# Edits to a nanobody modelled against a Pontiella cupin

The target is a cupin type-2 domain-containing protein from Pontiella, possibly a single domain of it: MDIYNVENGETVFDQDGCVGTRLYEAAGCEYVHLAIAPGGGIPEHALPLAVSFYVLEGRGRCTVSGAECEVSAGEMVECPPNEPRGWRNESAETLQVLVIKRAANRAGHELR

The starting binder is a nanobody (VHH), numbered sequentially along its chain like the target: EVQLVESGGGLVQAGGSLRLSCVASGITSGLDYAAWYRQPPGNERDWVATIYDDVTIYADSVKGRFTVSRDNAKNTLYLQMNSLEPEDTATYYCWDIRTYIWGQGTLVTVSS

This is the structural model for those sequences.
Amino acid sequence: MDIYNVENGETVFDQDGCVGTRLYEAAGCEYVHLAIAPGGGIPEHALPLAVSFYVLEGRGRCTVSGAECEVSAGEMVECPPNEPRGWRNESAETLQVLVIKRAANRAGHELR
Amino acid sequence: EVQLVESGGGLVQAGGSLRLSCVASGITSGLDYAAWYRQPPGNERDWVATIYDDVTIYADSVKGRFTVSRDNAKNTLYLQMNSLEPEDTATYYCWDIRTYIWGQGTLVTVSS
């Protein structure tokens, strides 16, 4: 049995006040922990990946397909493949999010 | 150790075309997972296009006018921009999705 956490993970993103750590990756799924400092965020972008965002601690503004919503600890947002998504932490405390990226069966091939 | 260098920006009249290049170094897998962003003067970075293995996705504002391609033998990502409009004026950045590294940017100015 292996335990995955931020301390034994790989930092894959450290920009704009946001630190992303890959916890685990297998079979087209990637699990990333985001720590977003106050004022930090991730620019909007689209990928051919379905993504779940589960807030572990704090709160932030999530944008999916042009719609914005504040999301707090214990809440989850689903982002379909190919839709723009992003985060901004406008609060005074660190926002922590678990990101689950699932392949949409690349090259326009949807998960089936 | 990963570096991305954009080039090909410049001044062009509306209706014109430009081809941007992004040359990567230190990446063992090439530019199979990359994106183009742009930052208009005084604004935030906007997503433009994504290449994810054999899938390309474009922002609605550029669909039909911009085309992403790559030459893995040269570790180079291209952005062909046609039918340019003054609203396309921005600094254009390439971004490697797996390493999360940004290039330095190349300025595109479209005059009316």

All structures and effects on binding described here are computational predictions, not measurements.

Design 1. The starting nanobody, which serves as the current lead, receives Ile57His/Trp95Ile. Ile57 in CDR2 rests against the target's Leu47, Pro48 and Asn82, while Trp95 in CDR3 has no consistent target contact. Predicted affinity falls, and the pair is dropped. The variant has no reliable placement on the target. A polar ring may suit the Leu47–Pro48 surface poorly, or the large tryptophan may support the binder's own shape, but the two effects cannot be separated.

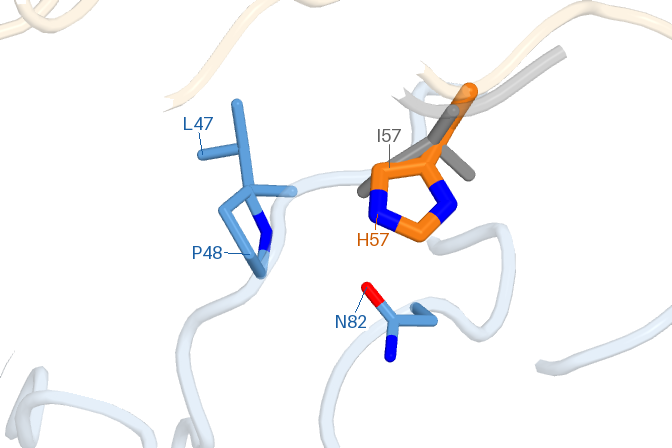
Ile57His near target Leu47, Pro48 and Asn82, with the old side chain in gray, the new one in orange and target residues in blue. In every panel, a dashed line is a polar contact in that particular model; the discussion ignores those that don't recur across predictions.

Design 2. Tyr52Leu replaces a CDR2 ring that lies against Pro48 and Leu49 in a target loop. Predicted binding is weaker, so Tyr52 stays. The model no longer settles on a bound arrangement. Flat rings often stack well on proline, and branched leucine, although hydrophobic, probably fits this surface less well.

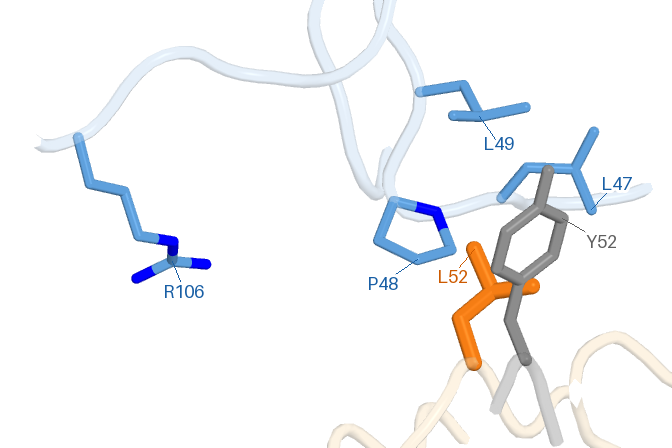
Tyr52Leu with target Leu47, Pro48, Leu49 and Arg106.

Design 3. Ile57Leu exchanges isomers at the CDR2 position touching target Leu47, Pro48 and Asn82. Predicted affinity is essentially unchanged, and the edit is not kept. Leu57 retains all three partners and also reaches Ala46, suggesting that either medium-sized aliphatic side chain can cover this patch.

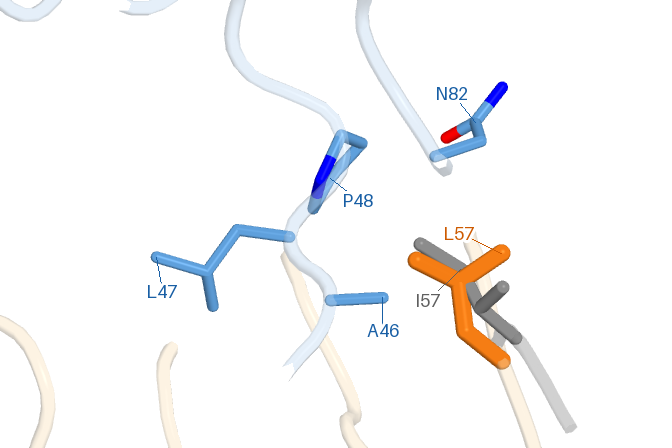
Ile57Leu beside target Ala46, Leu47, Pro48 and Asn82.

Design 4. Tyr52Asp puts an acid in place of the CDR2 ring on target Pro48 and Leu49. The predicted affinity drops, and the current lead stands. No dependable complex emerges. A short, charged side chain would cover little of these nonpolar residues and be costly to strip of water, which may explain the loss.

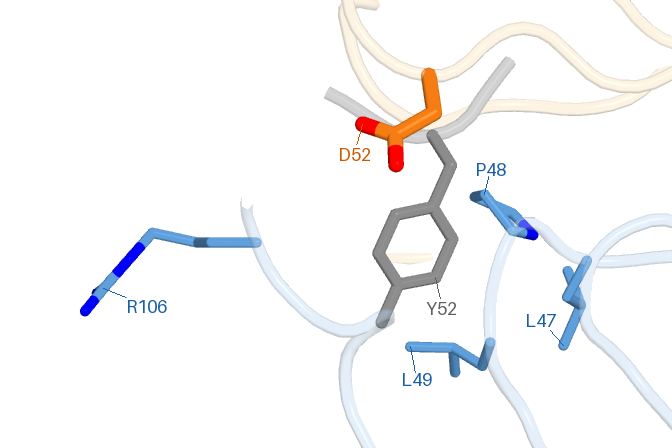
Tyr52Asp with target Leu47, Pro48, Leu49 and Arg106.

Design 5. Tyr33Pro/Tyr52Asn changes a CDR1 residue with no lasting target contact together with the CDR2 ring on target Pro48 and Leu49. Predicted binding holds about level, and neither edit is retained. The nanobody shifts, with Pro33 meeting target Leu47 and Asn52 touching only Pro48. Binder Ile57, Trp95 and Trp102 gain contacts with target Ala46, His45 and Pro43, respectively, while binder Tyr100 leaves target Val12. These gains may offset the missing ring, and asparagine's flat, neutral amide may be a passable substitute against proline.

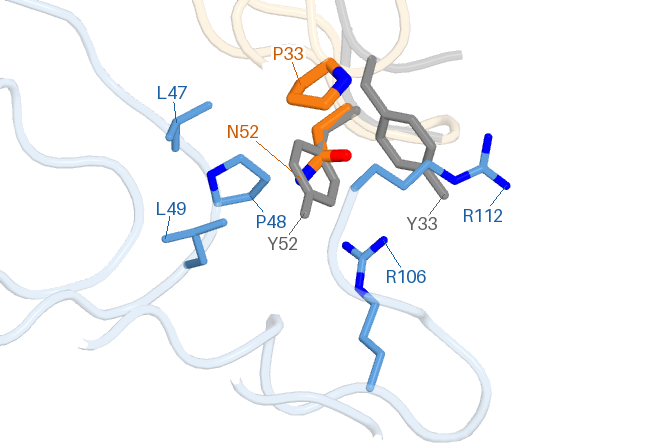
Tyr52Asn and Tyr33Pro with target Leu47, Pro48, Leu49, Arg106 and Arg112.

Design 6. Asp54Gly removes a CDR2 side chain that has no regular partner on the target. There is no appreciable change in predicted affinity, and Asp54 remains. Gly54 makes no persistent contact either, so the charge here appears to matter little.

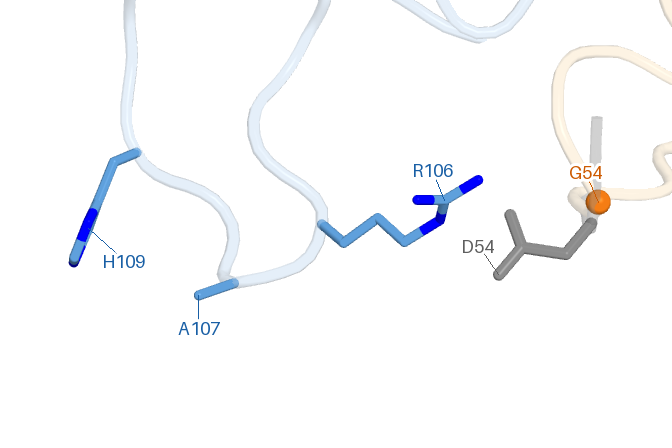
Asp54Gly with target Arg106, Ala107 and His109.

Design 7. Thr50Tyr/Trp95Leu alters a CDR2 threonine that hydrogen-bonds to the backbone of target Ala46, along with a CDR3 tryptophan lacking consistent target contact. Binding is predicted to be weaker, and both edits are discarded. The variant cannot be placed with confidence. Tyrosine is probably too long to reproduce threonine's close hydrogen bond, although the loss of Trp95 could also be responsible.

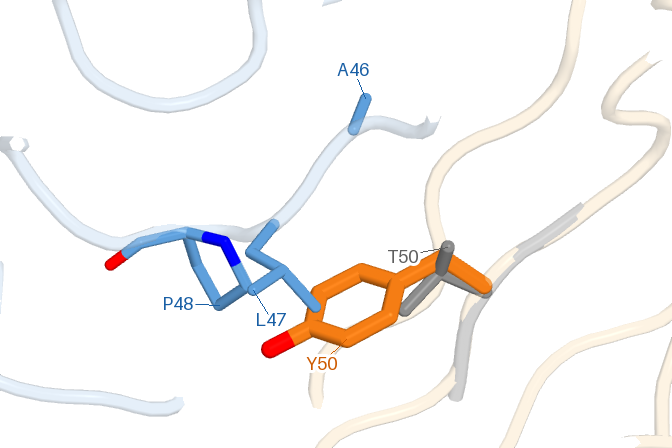
Thr50Tyr, laid onto the earlier design's pose, with target Ala46, Leu47 and Pro48.

Design 8. Tyr52His/Ile101Phe swaps the CDR2 ring on target Pro48 and Leu49 and enlarges a CDR3 residue that has no stable target contact. Predicted affinity rises, making this the current lead. His52 keeps both partners, and Phe101 lies against target Gln15. As the nanobody repositions, its framework Tyr37 meets target Pro43 and Glu44, its Ile57 reaches Ala46, and its Tyr100 moves off Val12. The gain may come from this new seating, but neither edit can be credited alone.

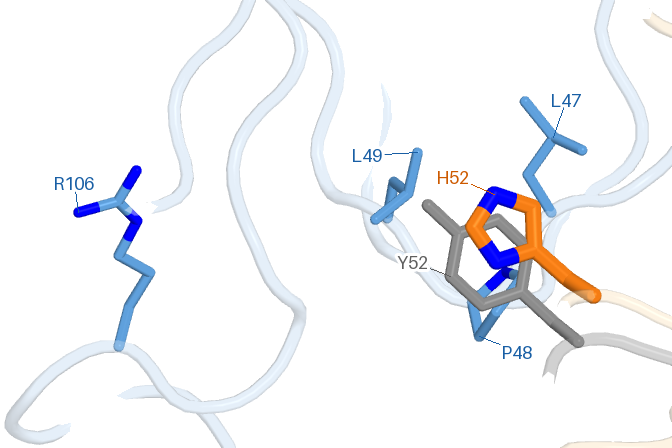
Tyr52His with target Leu47, Pro48, Leu49 and Arg106.

Design 9. Trp95Tyr/Tyr100Phe changes two CDR3 aromatics. In the current lead, Trp95 sits against target Pro43 and His45, and Tyr100 against target Phe13, Gln15 and Ile42. Predicted affinity falls sharply, and the pair is set aside. No reliable complex forms in the model. Tyrosine may be too small to replace tryptophan's double ring, or the hydroxyl of Tyr100 may be needed; this design alone cannot distinguish the two.

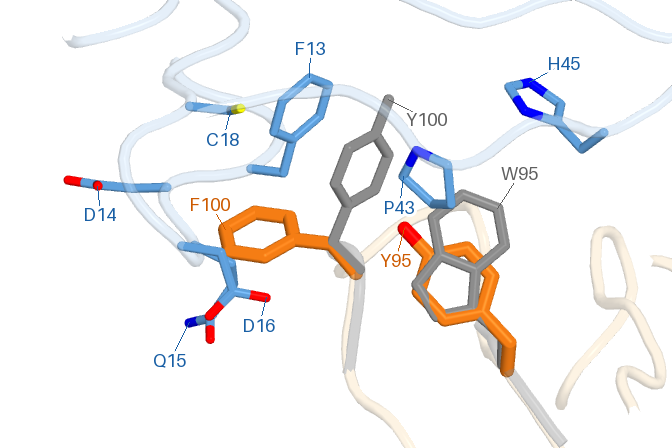
Tyr100Phe and Trp95Tyr, laid onto the earlier design's pose, with target Phe13, Gln15, Cys18, Pro43 and His45 among the residues drawn.

Design 10. Tyr100Phe alone removes the hydroxyl from the CDR3 ring touching target Phe13, Gln15 and Ile42. Predicted binding is stronger, and this becomes the current lead. Phe100 keeps those contacts and adds target Cys18, perhaps because a shorter ring fits more snugly. The result also assigns the loss in design 9 to Trp95Tyr, the only difference between the two designs.

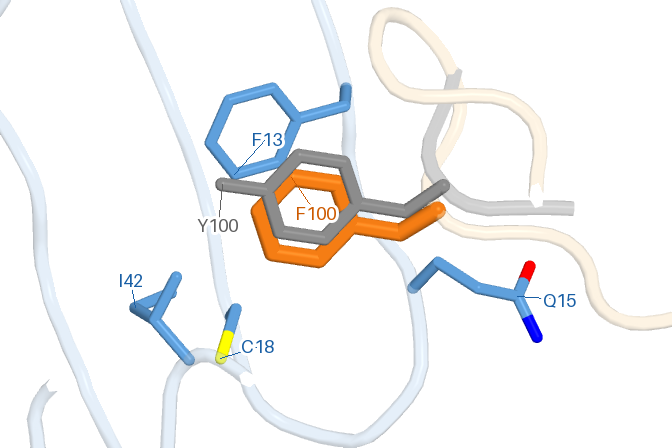
Tyr100Phe among target Phe13, Gln15, Cys18 and Ile42.

Design 11. Tyr33Ser/Thr50Gly shrinks two side chains. Tyr33 in CDR1 has no consistent target contact, whereas Thr50 in CDR2 both touches target Ala46 and hydrogen-bonds to its backbone. Predicted affinity declines, so the edits are not adopted. Ser33 only grazes target Leu47, Gly50 has no lasting contact, and the binder's framework Trp47 parts from target Pro84. The lost hydrogen bond is a likely cause, though it is not tested separately.

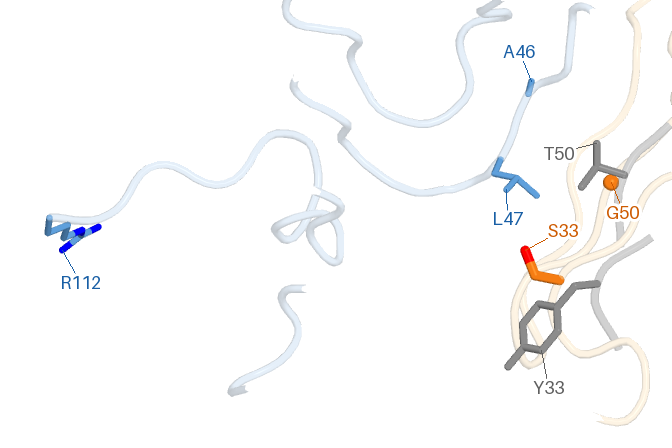
Thr50Gly and Tyr33Ser with target Ala46, Leu47 and Arg112.

Design 12. Arg98Lys/Phe101Ser edits CDR3, where Arg98 lies near the similarly charged target Arg22 and Phe101 rests on target Gln15. The model predicts weaker binding, and the current lead is unchanged. Lys98 merely brushes target Val12 and Phe13, and Ser101 makes only marginal contact with Gln15. Lysine preserves the positive charge, while serine probably gives up useful nonpolar surface.

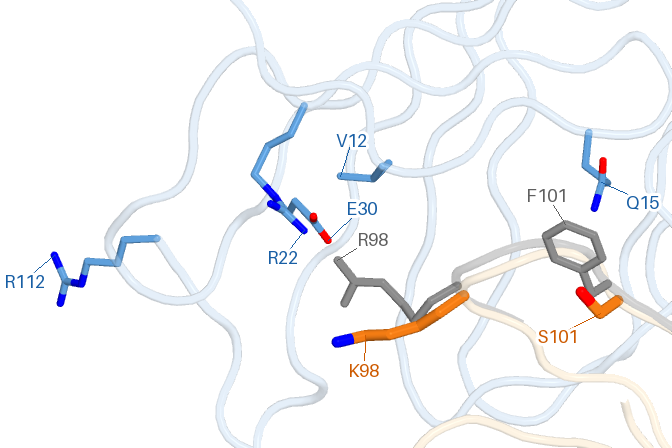
Arg98Lys and Phe101Ser with target Val12, Gln15, Arg22, Glu30 and Arg112.

Design 13. His52Met/Val55Ile changes two CDR2 residues on target Pro48, of which His52 also touches Leu49. Predicted affinity falls, and neither edit goes forward. Both new residues keep their predecessors' partners, although binder Thr50 loses its packing against target Ala46. The contacts explain little here; flexible methionine may fit less well than a rigid ring, or Ile55 may crowd the site.

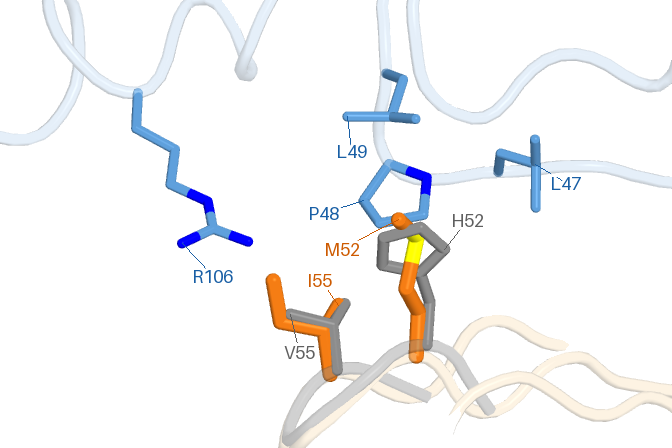
His52Met and Val55Ile with target Leu47, Pro48, Leu49 and Arg106.

Design 14. Ser29Gly/Phe101Ile pairs a change at a CDR1 residue lacking regular target contact with a reversion of the CDR3 residue on target Gln15. Predicted binding is about the same, and the current lead keeps Ser29 and Phe101. Gly29 has no stable partner, while Ile101 still lies against Gln15, suggesting that position 101 need not be aromatic. Binder Thr50 again loses its packing on target Ala46, so that loss alone is unlikely to explain design 13.

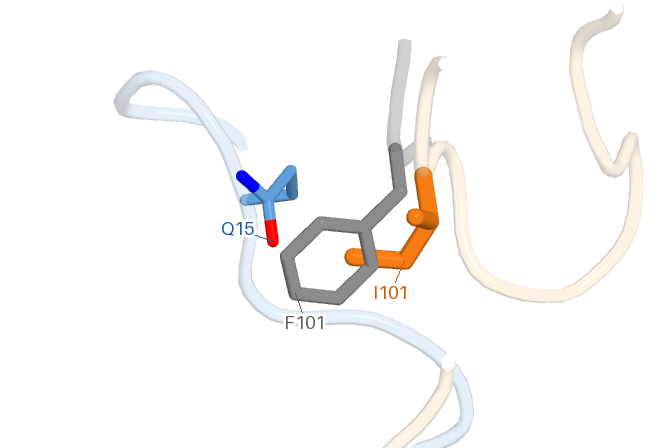
Phe101Ile beside target Gln15.

Design 15. His52Val/Asp53Ser replaces the CDR2 ring on target Pro48 and Leu49 and a neighbor with no persistent target contact. Predicted binding weakens, and the pair is left behind. Val52 touches Pro48 but no longer Leu49, and Ser53 finds no regular partner. Valine is probably too short and branched to cover the loop, though a contribution from Ser53 cannot be excluded.

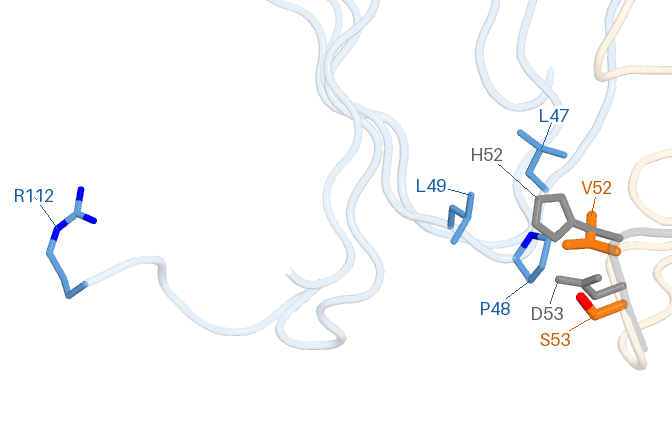
His52Val and Asp53Ser with target Leu47, Pro48, Leu49 and Arg112.

Design 16. His52Tyr/Phe100His restores the original CDR2 ring at target Pro48 and Leu49 and changes the CDR3 ring touching target Phe13, Gln15, Cys18 and Ile42. Predicted affinity rises, and both edits pass into the current lead. Tyr52 spans target Leu47, Pro48 and Leu49, while His100 keeps all the earlier partners except Cys18. The binder's framework Trp102 gains a hydrogen bond to target Asp16. That bond and the wider coverage of the loop may account for the gain, which cannot be divided between the edits.

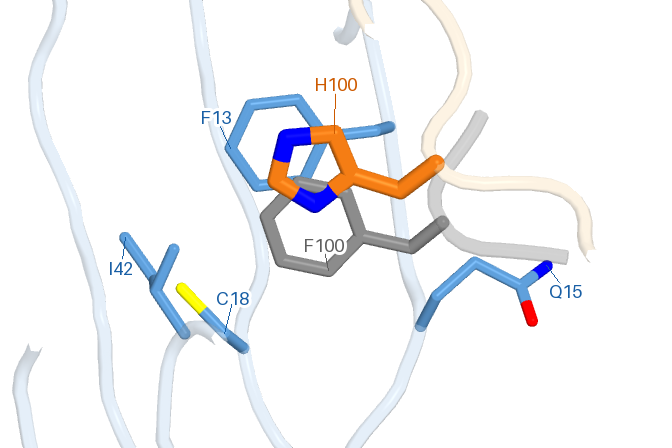
Phe100His among target Phe13, Gln15, Cys18 and Ile42.

Design 17. Tyr52Leu/Val55Ile alters CDR2, where Tyr52 covers target Leu47, Pro48 and Leu49 and Val55 touches Pro48. Predicted binding is much weaker, and the current lead stands. The model finds no trustworthy bound position. Since Tyr52Leu alone also unsettles the complex in design 2, leucine is the likelier cause, although Ile55 may contribute.

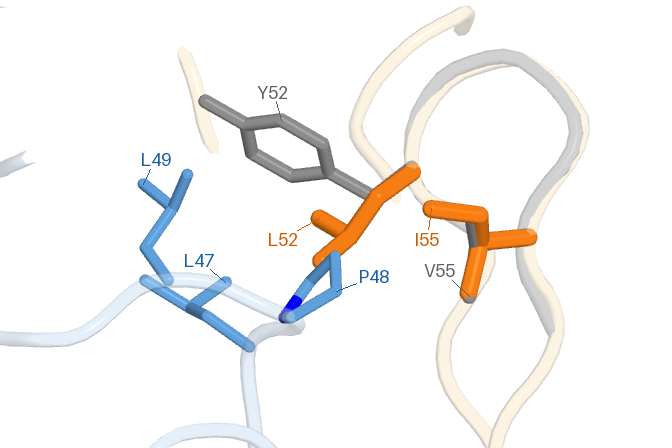
Tyr52Leu and Val55Ile, laid onto the earlier design's pose, with target Leu47, Pro48 and Leu49.

Design 18. Asp32Asn/Tyr33Glu changes adjacent CDR1 residues, neither in consistent contact with the target. Predicted affinity scarcely moves, and the edits are not taken up. Neither new residue engages the target, which probably explains why the negative charge can move from one position to the next without consequence.

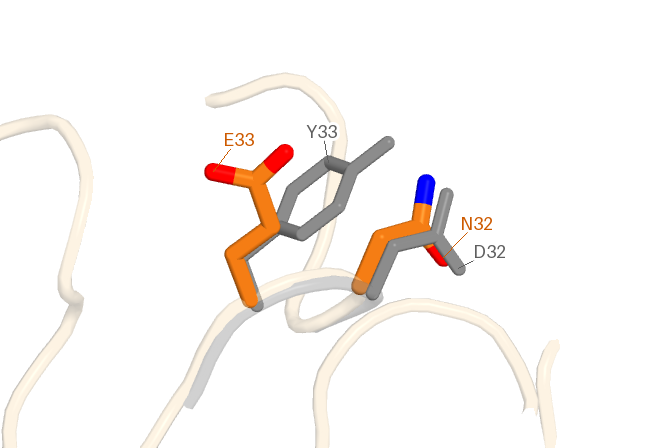
Asp32Asn and Tyr33Glu, with no target residue close enough to be drawn.

Design 19. Tyr52Leu/Ile57Phe moves the aromatic ring within CDR2. Tyr52 lies on target Leu47, Pro48 and Leu49, and Ile57 on target Ala46, Leu47, Pro48 and Asn82. Predicted affinity falls steeply, and the pair is not kept. The complex again cannot be modelled reliably. A ring at position 57 evidently does not compensate for leucine at 52, and its bulk may add crowding.

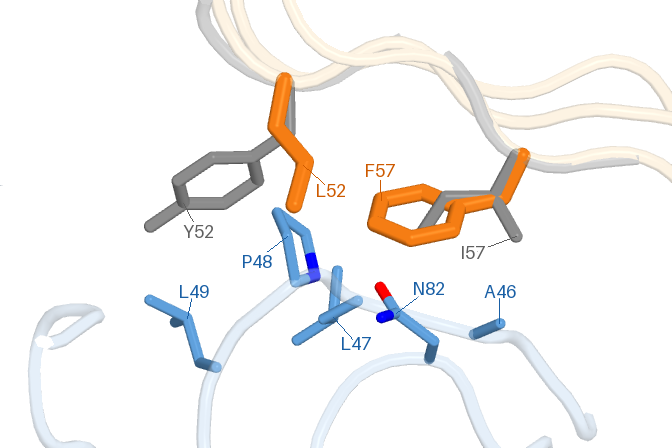
Ile57Phe and Tyr52Leu, laid onto the earlier design's pose, with target Ala46, Leu47, Pro48, Leu49 and Asn82.

Design 16 is the best overall. It differs from the start only by Tyr100His/Ile101Phe, yet its predicted binding is far stronger and its interface is modelled with confidence.

Its sequence is: EVQLVESGGGLVQAGGSLRLSCVASGITSGLDYAAWYRQPPGNERDWVATIYDDVTIYADSVKGRFTVSRDNAKNTLYLQMNSLEPEDTATYYCWDIRTHFWGQGTLVTVSS

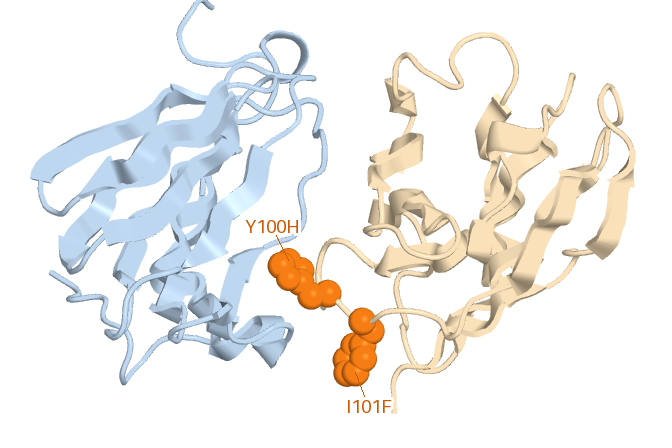
The final complex, with the target in pale blue, the binder in pale orange and side chains that differ from the start as orange spheres.

The predictions favor a binder that covers the target loop from Pro43 to Leu49 with flat and nonpolar side chains while hydrogen-bonding to its backbone. In CDR2, this means tyrosine or histidine at 52 against target Pro48 and Leu49, threonine at 50 bonded to target Ala46, and isoleucine or leucine at 57. Tryptophan is favored at CDR3 position 95, against target Pro43 and His45. Binder Val55 and Ile97 add nonpolar contact with the loop, as do framework Trp47 and Tyr37, the latter also bonding to the backbone of target Glu44. Of these four, only Val55 is varied, and never alone.

At the neighboring patch of target Phe13, Gln15 and Ile42, the predictions favor a compact ring at binder position 100, either phenylalanine or, as tested alongside Tyr52, histidine. Phenylalanine or isoleucine at 101 covers target Gln15, and binder Trp102 bonds to target Asp16. Binder positions 29, 32, 33 and 54 appear tolerant.

The predictions argue most directly against leucine or aspartate at binder position 52 and against replacing Trp95. On the evidence of paired edits only, they also disfavor methionine or valine at 52, glycine or tyrosine at 50, isoleucine at 55, a ring at 57, and serine at 101.